# Reading the interface of a minibinder against RsfS

The starting design is a 76-residue minibinder that lays several strands and nearby loops against ribosomal silencing factor RsfS, from the Terrabacteria group. Every structure and binding outcome here is a computed prediction, and none has been measured experimentally.

Target sequence: MKKYKKVVEVLDDLKVKDIKVYDFNKTSPFYDYFVIATVNERQANAAANNLKQEFKDKIKNIEGKSSGWVLVDMGDIIIHLFRSEEREFYGLDKMLYGLLVKEV

Starting design: MRLYPIGSPSPLTAPTAYLYQDGDEVAFISPAEDRPVIARFRYDKETRRLDVLEVTDPNGEPLDEFLEPYRGIVVQ

Predicted structure:
């Protein structure tokens, strides 16, 4: 079972939009996966709370709340919760296109 | 992980996302004054230091006014 599967389940239960997983294939010196989703403010808060409840001390840090980009650091997995406008604006999906996991 | 200015007890507060590695160089994207910036660093894995090489916009245009916050960073 892939490390990110439970993260995707938590997010999917909250009906967030357009969940994408990017696999660095051990090329990053910092972490292994991004999980990126589009959220509204309520979903971002719920996701942060539910991830903390599910993963407890594996959640190392949560950053950036009111900016439309919330980053949840789980060590090997970094979760990016974007408002729709910010997701397009920062363009991570475009920059990481070749790393997209096809079956999540 | 967090990015810390050397000698500071406080990390950089803006969200910062790794993008790619090219040899000993790594790139991160982050907001600066409501715009995306890409910071490229030389990474020394022994010391965990990031030495800034360039800050650009996503199109590669230099944004030298944003270099100072990235001078002397430690990954912790």
């Amino acid at each position: 079972m892939k490390k990110y599967k439970k993260v995707v389940e938590v997010l999917d239960d909250l009906k967030v939009k357009d969940i994408k997983v990017y696999d660095f294939n051990k090329t990053s010196p910092f972490y292994d996966y991004f999980v990126i989703a589009t959220v509204n403010e309520r979903q971002a808060n719920a996701a942060a709370n539910n991830l903390k409840q599910e993963f407890k001390d594996k959640i190392k840090n949560i950053e950036g709340k009111s900016s439309g980009w919330v980053l949840v650091d789980m060590g090997d997995i970094i979760i990016h919760l974007f408002r729709s406008e910010e997701r397009e604006f920062y363009g991570l999906d475009k920059m990481l296109y070749g790393l997209l996991v096809k079956e999540v | 992980m967090r990015l810390y200015p050397i000698g500071s007890p406080s990390p950089l507060t803006a969200p910062t996302a790794y993008l790619y590695q090219d040899g000993d160089e790594v790139a991160f994207i982050s907001p600066a004054e409501d715009r995306p910036v890409i910071a490229r660093f030389r990474y020394d894995k022994e010391t965990r230091r990031l030495d800034v090489l360039e800050v650009t916009d996503p199109n590669g245009e230099p944004l030298d006014e944003f270099l100072e916050p990235y001078r002397g960073i430690v990954v912790q």

Binder Tyr18 hydrogen-bonds through its backbone to target Tyr31 and, with binder Met1, Val26, Phe28, Tyr43 and Val75, surrounds the target's loop residue Phe30. Binder Pro15, Ala17 and Pro31 meet target Trp69, while binder Leu19, Ile29, Pro36 and Ile38 cover a helical patch formed by the target's Phe89, Tyr90 and Met95. Each variant makes replacements in the incumbent, the best binder so far, and is judged against it.

## 1. Positions 19 and 21

Changing leucine 19 to valine and glutamine 21 to serine gives a variant that ranks better. In binder strand 2, Val19 still rests on target Met95, while Ser21 only grazes target Pro29, where glutamine packs. Binder Arg2 loses its hydrogen bond to target Asn61. These contacts do not explain the gain, and both replacements carry forward with neither isolated.

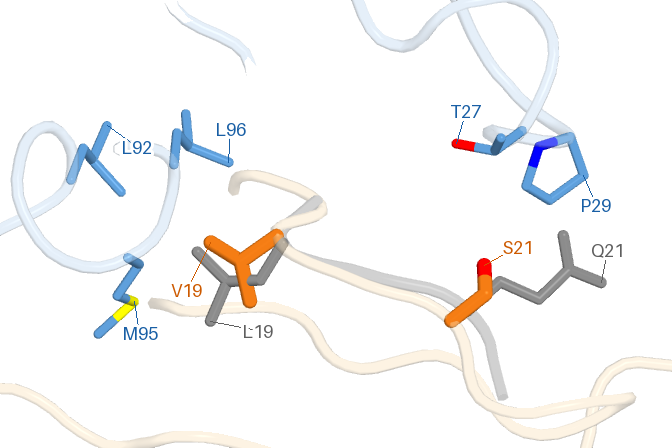
Leucine 19 to valine and glutamine 21 to serine, with old side chains gray, new ones orange and target residues, including Pro29 and Met95, blue. The close-ups each come from a single predicted structure, whose polar contacts are dashed; the discussion ignores those that don't recur across predictions.

## 2. Positions 26 and 43

With valine 26 to alanine and tyrosine 43 to phenylalanine, the design is predicted to bind far worse. The original strand residues both touch target Phe30, and the variant cannot be placed reliably. Thinning the pocket around that ring is a plausible cause, though either replacement could be responsible.

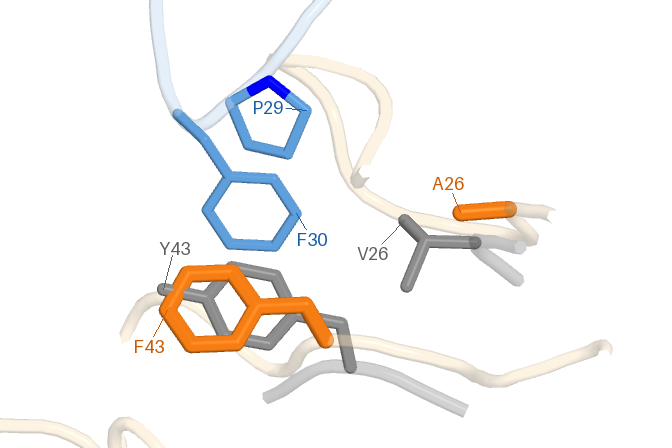
Valine 26 to alanine and tyrosine 43 to phenylalanine, overlaid on the incumbent's pose beside target Pro29 and Phe30.

## 3. Positions 18 and 19

Tyrosine 18 to proline, paired with valine 19 to leucine, ranks far worse, and no dependable binding mode emerges. Leucine already fits against target Met95 in the starting design, so suspicion falls on proline, which lacks an amide hydrogen and may disrupt the backbone bond to target Tyr31.

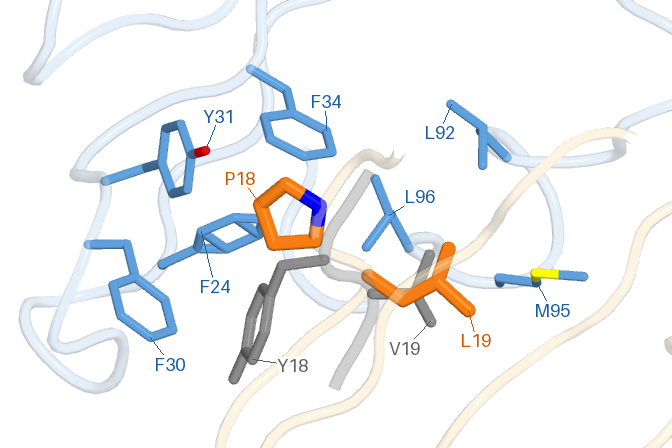
Tyrosine 18 to proline and valine 19 to leucine, near target Phe30, Tyr31 and Met95.

## 4. Positions 30 and 31

The variant combining serine 30 to threonine with proline 31 to glutamate ranks far worse. In binder strand 3, position 30 stays peripheral. Glu31 gains a hydrogen bond to target Tyr90 but gives up proline's packing on target Trp69, and binder Arg2 stops packing against target Glu63. A charged side chain may be a poor trade for a compact ring between aromatics.

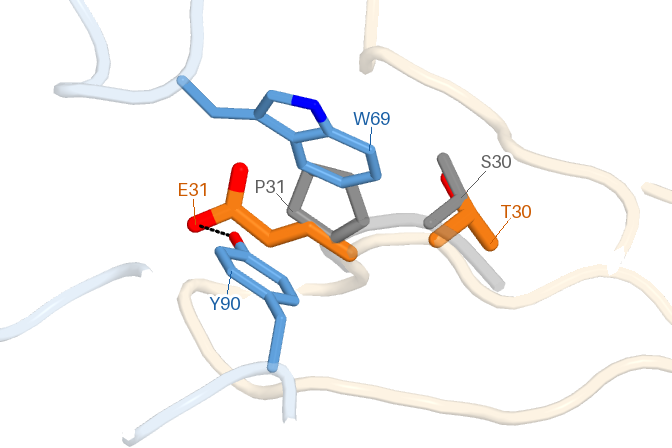
Serine 30 to threonine and proline 31 to glutamate, beside target Trp69 and Tyr90.

## 5. Position 15

Taking proline 15 to isoleucine makes predicted binding far worse. This binder loop residue keeps target Gly64 and Leu71 as neighbors but exchanges Trp69 for Glu63. Binder Arg2, Ala17 and Ile38 also lose packing, suggesting that the branched side chain unsettles the wider interface.

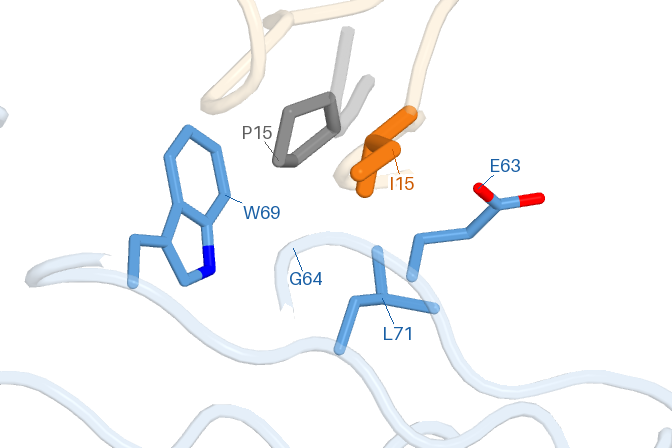
Proline 15 to isoleucine, among target Glu63, Gly64, Trp69 and Leu71.

## 6. Position 15

Proline 15 to serine also ranks far worse, leaving the binder's placement uncertain. Serine probably supplies neither the ring's rigidity nor its nonpolar surface against target Trp69 and Leu71, and offers little in return.

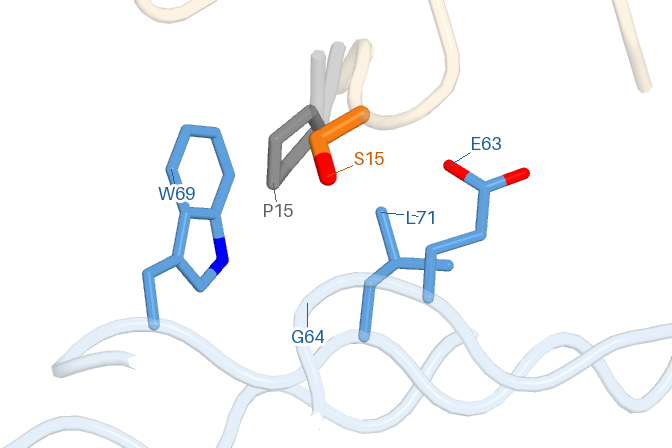
Proline 15 to serine, near target Trp69 and Leu71.

## 7. Positions 2 and 21

A variant carrying arginine 2 to tyrosine and serine 21 to proline is predicted to bind far worse. Its contacts are too uncertain to read. Tyrosine cannot reproduce the salt bridge from binder strand 1 to target Glu63, and proline may distort strand 2, but the two effects cannot be separated.

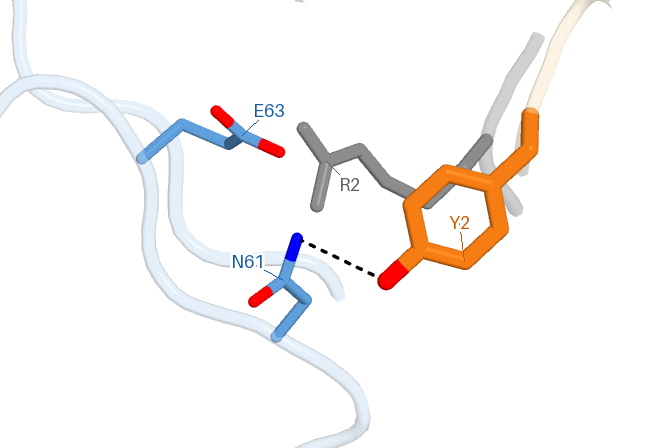
Arginine 2 to tyrosine, beside target Asn61 and Glu63.

## 8. Position 16

Changing threonine 16 to tryptophan ranks far worse. Either loop residue merely brushes target Glu63 and Leu71, so the large ring adds no real packing. Meanwhile, binder Arg2 loses its salt bridge and packing with target Glu63, and binder Ile38 leaves target Met95. The damage appears indirect.

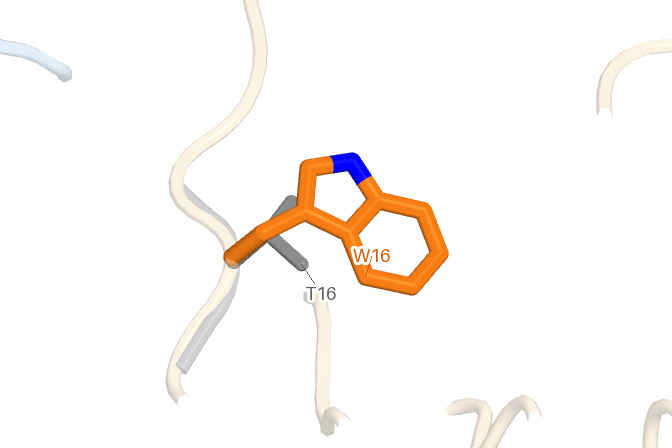
Threonine 16 to tryptophan, with no target residue near enough to draw.

## 9. Position 19

With valine 19 to alanine, the design is predicted to bind far worse. Valine sits against target Met95, whereas alanine hardly reaches it or target Leu96. Binder Ile38 loses that methionine too, and binder Arg2 swaps packing on target Glu63 for a hydrogen bond to target Asn61. This hydrophobic patch seems to need more than a methyl group.

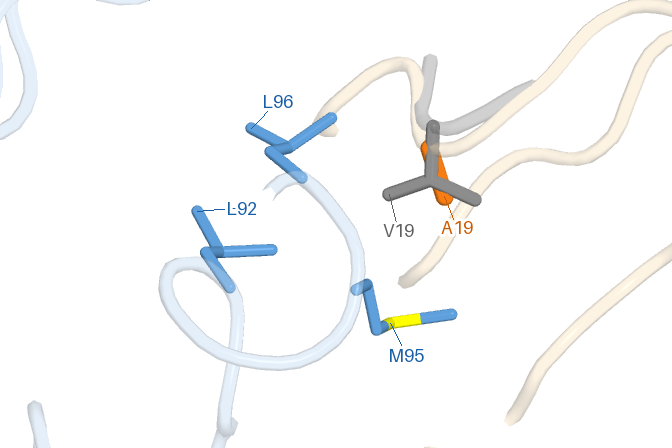
Valine 19 to alanine, facing target Leu92, Met95 and Leu96.

## 10. Position 36

Proline 36 to phenylalanine ranks far worse. The new ring in binder strand 4 keeps target Phe89 and Tyr90 and also reaches target Met95, which binder Ile38 gives up. That exchange hardly explains so large a drop, though crowding or lost backbone rigidity might.

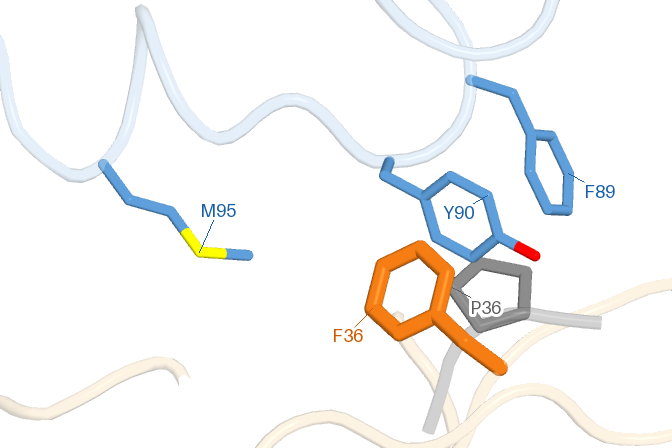
Proline 36 to phenylalanine, against target Phe89, Tyr90 and Met95.

## 11. Positions 31 and 36

Together, proline 31 to leucine and proline 36 to threonine make predicted binding far worse. The incumbent's prolines cover target Trp69, Phe89 and Tyr90 between them, while the variant finds no convincing fit. Proline often packs well on aromatic faces, which would be consistent with variants 4 and 10.

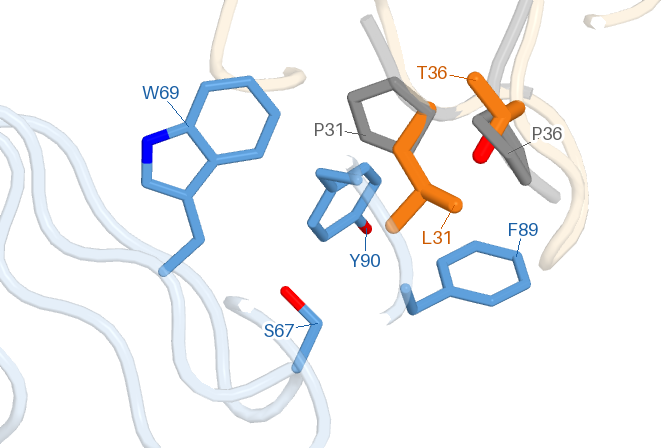
Proline 31 to leucine and proline 36 to threonine, near target Trp69, Phe89 and Tyr90.

## 12. Position 18

On its own, tyrosine 18 to proline ranks far worse. Tyrosine nestles along the target loop from Phe24 to Tyr31, but the proline variant has no reliable placement. This replacement is therefore sufficient for a drop like that of variant 3, probably by disturbing the strand and its backbone hydrogen bond.

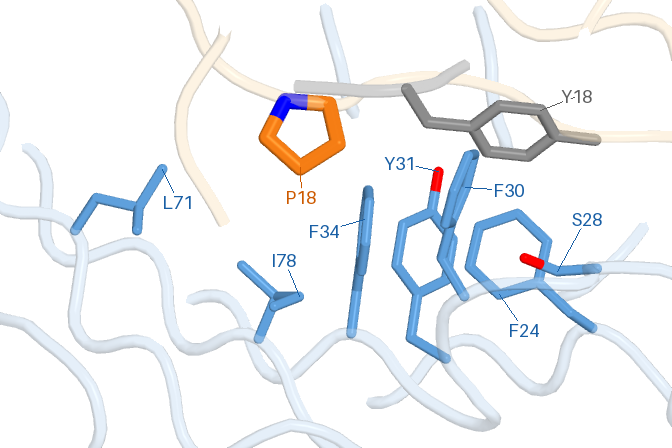
Tyrosine 18 to proline, among target Phe24, Phe30, Tyr31 and Phe34.

## 13. Positions 5 and 18

The variant with proline 5 to lysine and tyrosine 18 to leucine is predicted to bind better. Binder Leu18 loses target Pro29 but keeps the packing on target Phe24, Ser28, Phe30 and Tyr31, along with the backbone hydrogen bond, so an aromatic ring seems unnecessary. Position 5, in binder strand 1, makes no persistent target contact before or after, though it could influence the fold. Neither replacement can claim the gain alone, and both enter the incumbent.

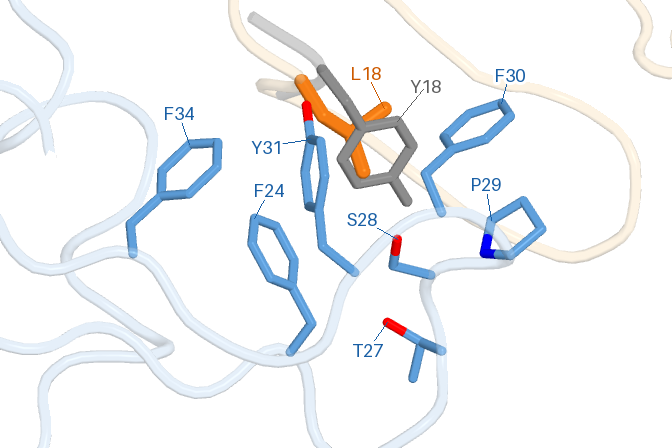
Tyrosine 18 to leucine, beside target Phe24, Ser28, Pro29, Phe30 and Tyr31.

## 14. Position 15

Proline 15 to glutamine ranks better and is carried forward. Glutamine preserves proline's packing on target Trp69 and Leu71 and adds a hydrogen bond to the Trp69 backbone. It plausibly combines the reach that serine lacks with the polar tip that isoleucine lacks, although those variants come from an earlier incumbent.

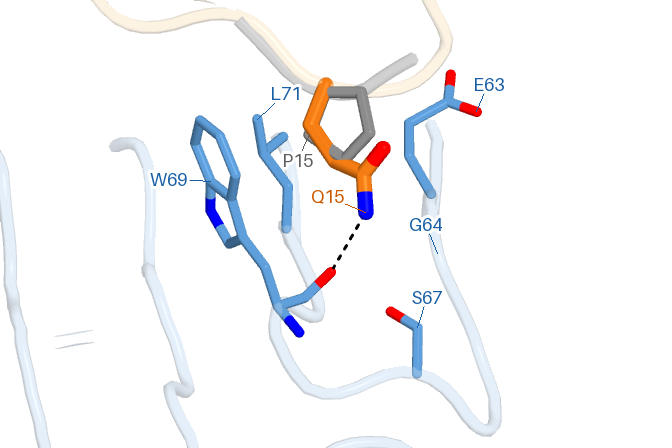
Proline 15 to glutamine, near target Ser67, Trp69 and Leu71.

## 15. Positions 16 and 21

Combining threonine 16 to leucine with serine 21 to glutamine is predicted to bind far worse, and the complex becomes uncertain. In the incumbent, Thr16 only skims the target, while Ser21 now hydrogen-bonds to the backbone of target Thr27. Losing that bond may matter. However, the starting design docks with Gln21, so added bulk at position 16, as in variant 8, is also suspect.

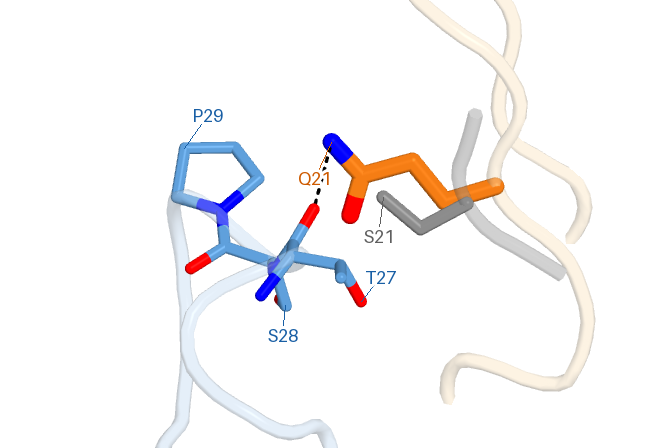
Serine 21 to glutamine, beside target Thr27, Ser28 and Pro29.

## 16. Position 75

Changing valine 75 to isoleucine ranks worse, so the incumbent stays. Both side chains meet target Phe30 from binder strand 6. The contacts reveal no cause, though the extra carbon may crowd the pocket.

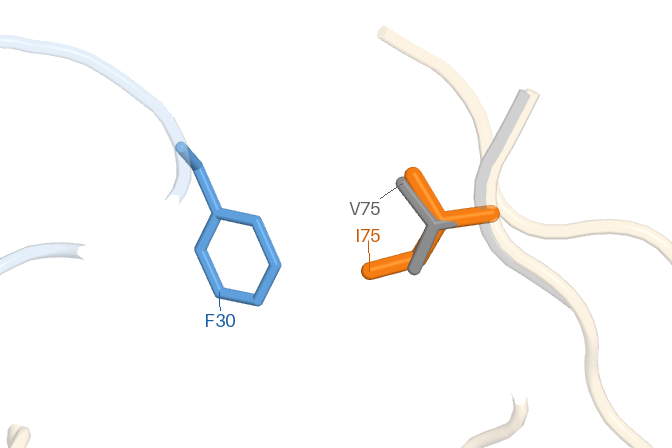
Valine 75 to isoleucine, against target Phe30.

## The resulting design and what RsfS favors

Variant 14 is the overall best and ranks far better than the start. It carries proline 5 to lysine, proline 15 to glutamine, tyrosine 18 to leucine, leucine 19 to valine and glutamine 21 to serine.

Final design: MRLYKIGSPSPLTAQTALVYSDGDEVAFISPAEDRPVIARFRYDKETRRLDVLEVTDPNGEPLDEFLEPYRGIVVQ

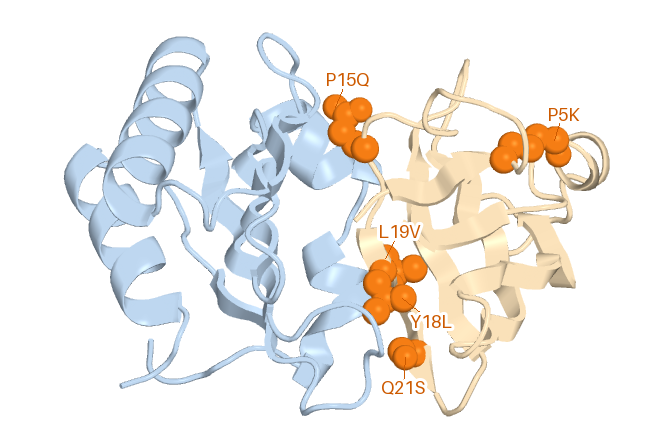
The final complex, with the target pale blue, the binder pale orange and side chains that differ from the start as orange spheres.

The predictions favor a snug hydrophobic pocket around target Phe30, built from binder Met1, Leu18, Val26, Phe28, Tyr43 and Val75. Position 18 should pack while keeping its backbone bond to target Tyr31. Compact binder residues Ala17, Pro31 and Pro36 suit the aromatic surface around target Trp69, Phe89 and Tyr90, and position 19 needs enough aliphatic bulk to reach target Met95.

They also favor polar anchors around that core: binder Gln15 and Ser21 reach the backbones of target Trp69 and Thr27, respectively, and binder Arg2 pairs with target Glu63. Single replacements argue against proline at binder position 18, alanine at 19, isoleucine or serine at 15, large aromatics at 16 or 36, and isoleucine at 75. Keeping binder Arg2, Ser21, Val26, Pro31 and Tyr43 also looks prudent, though that evidence comes only from paired replacements.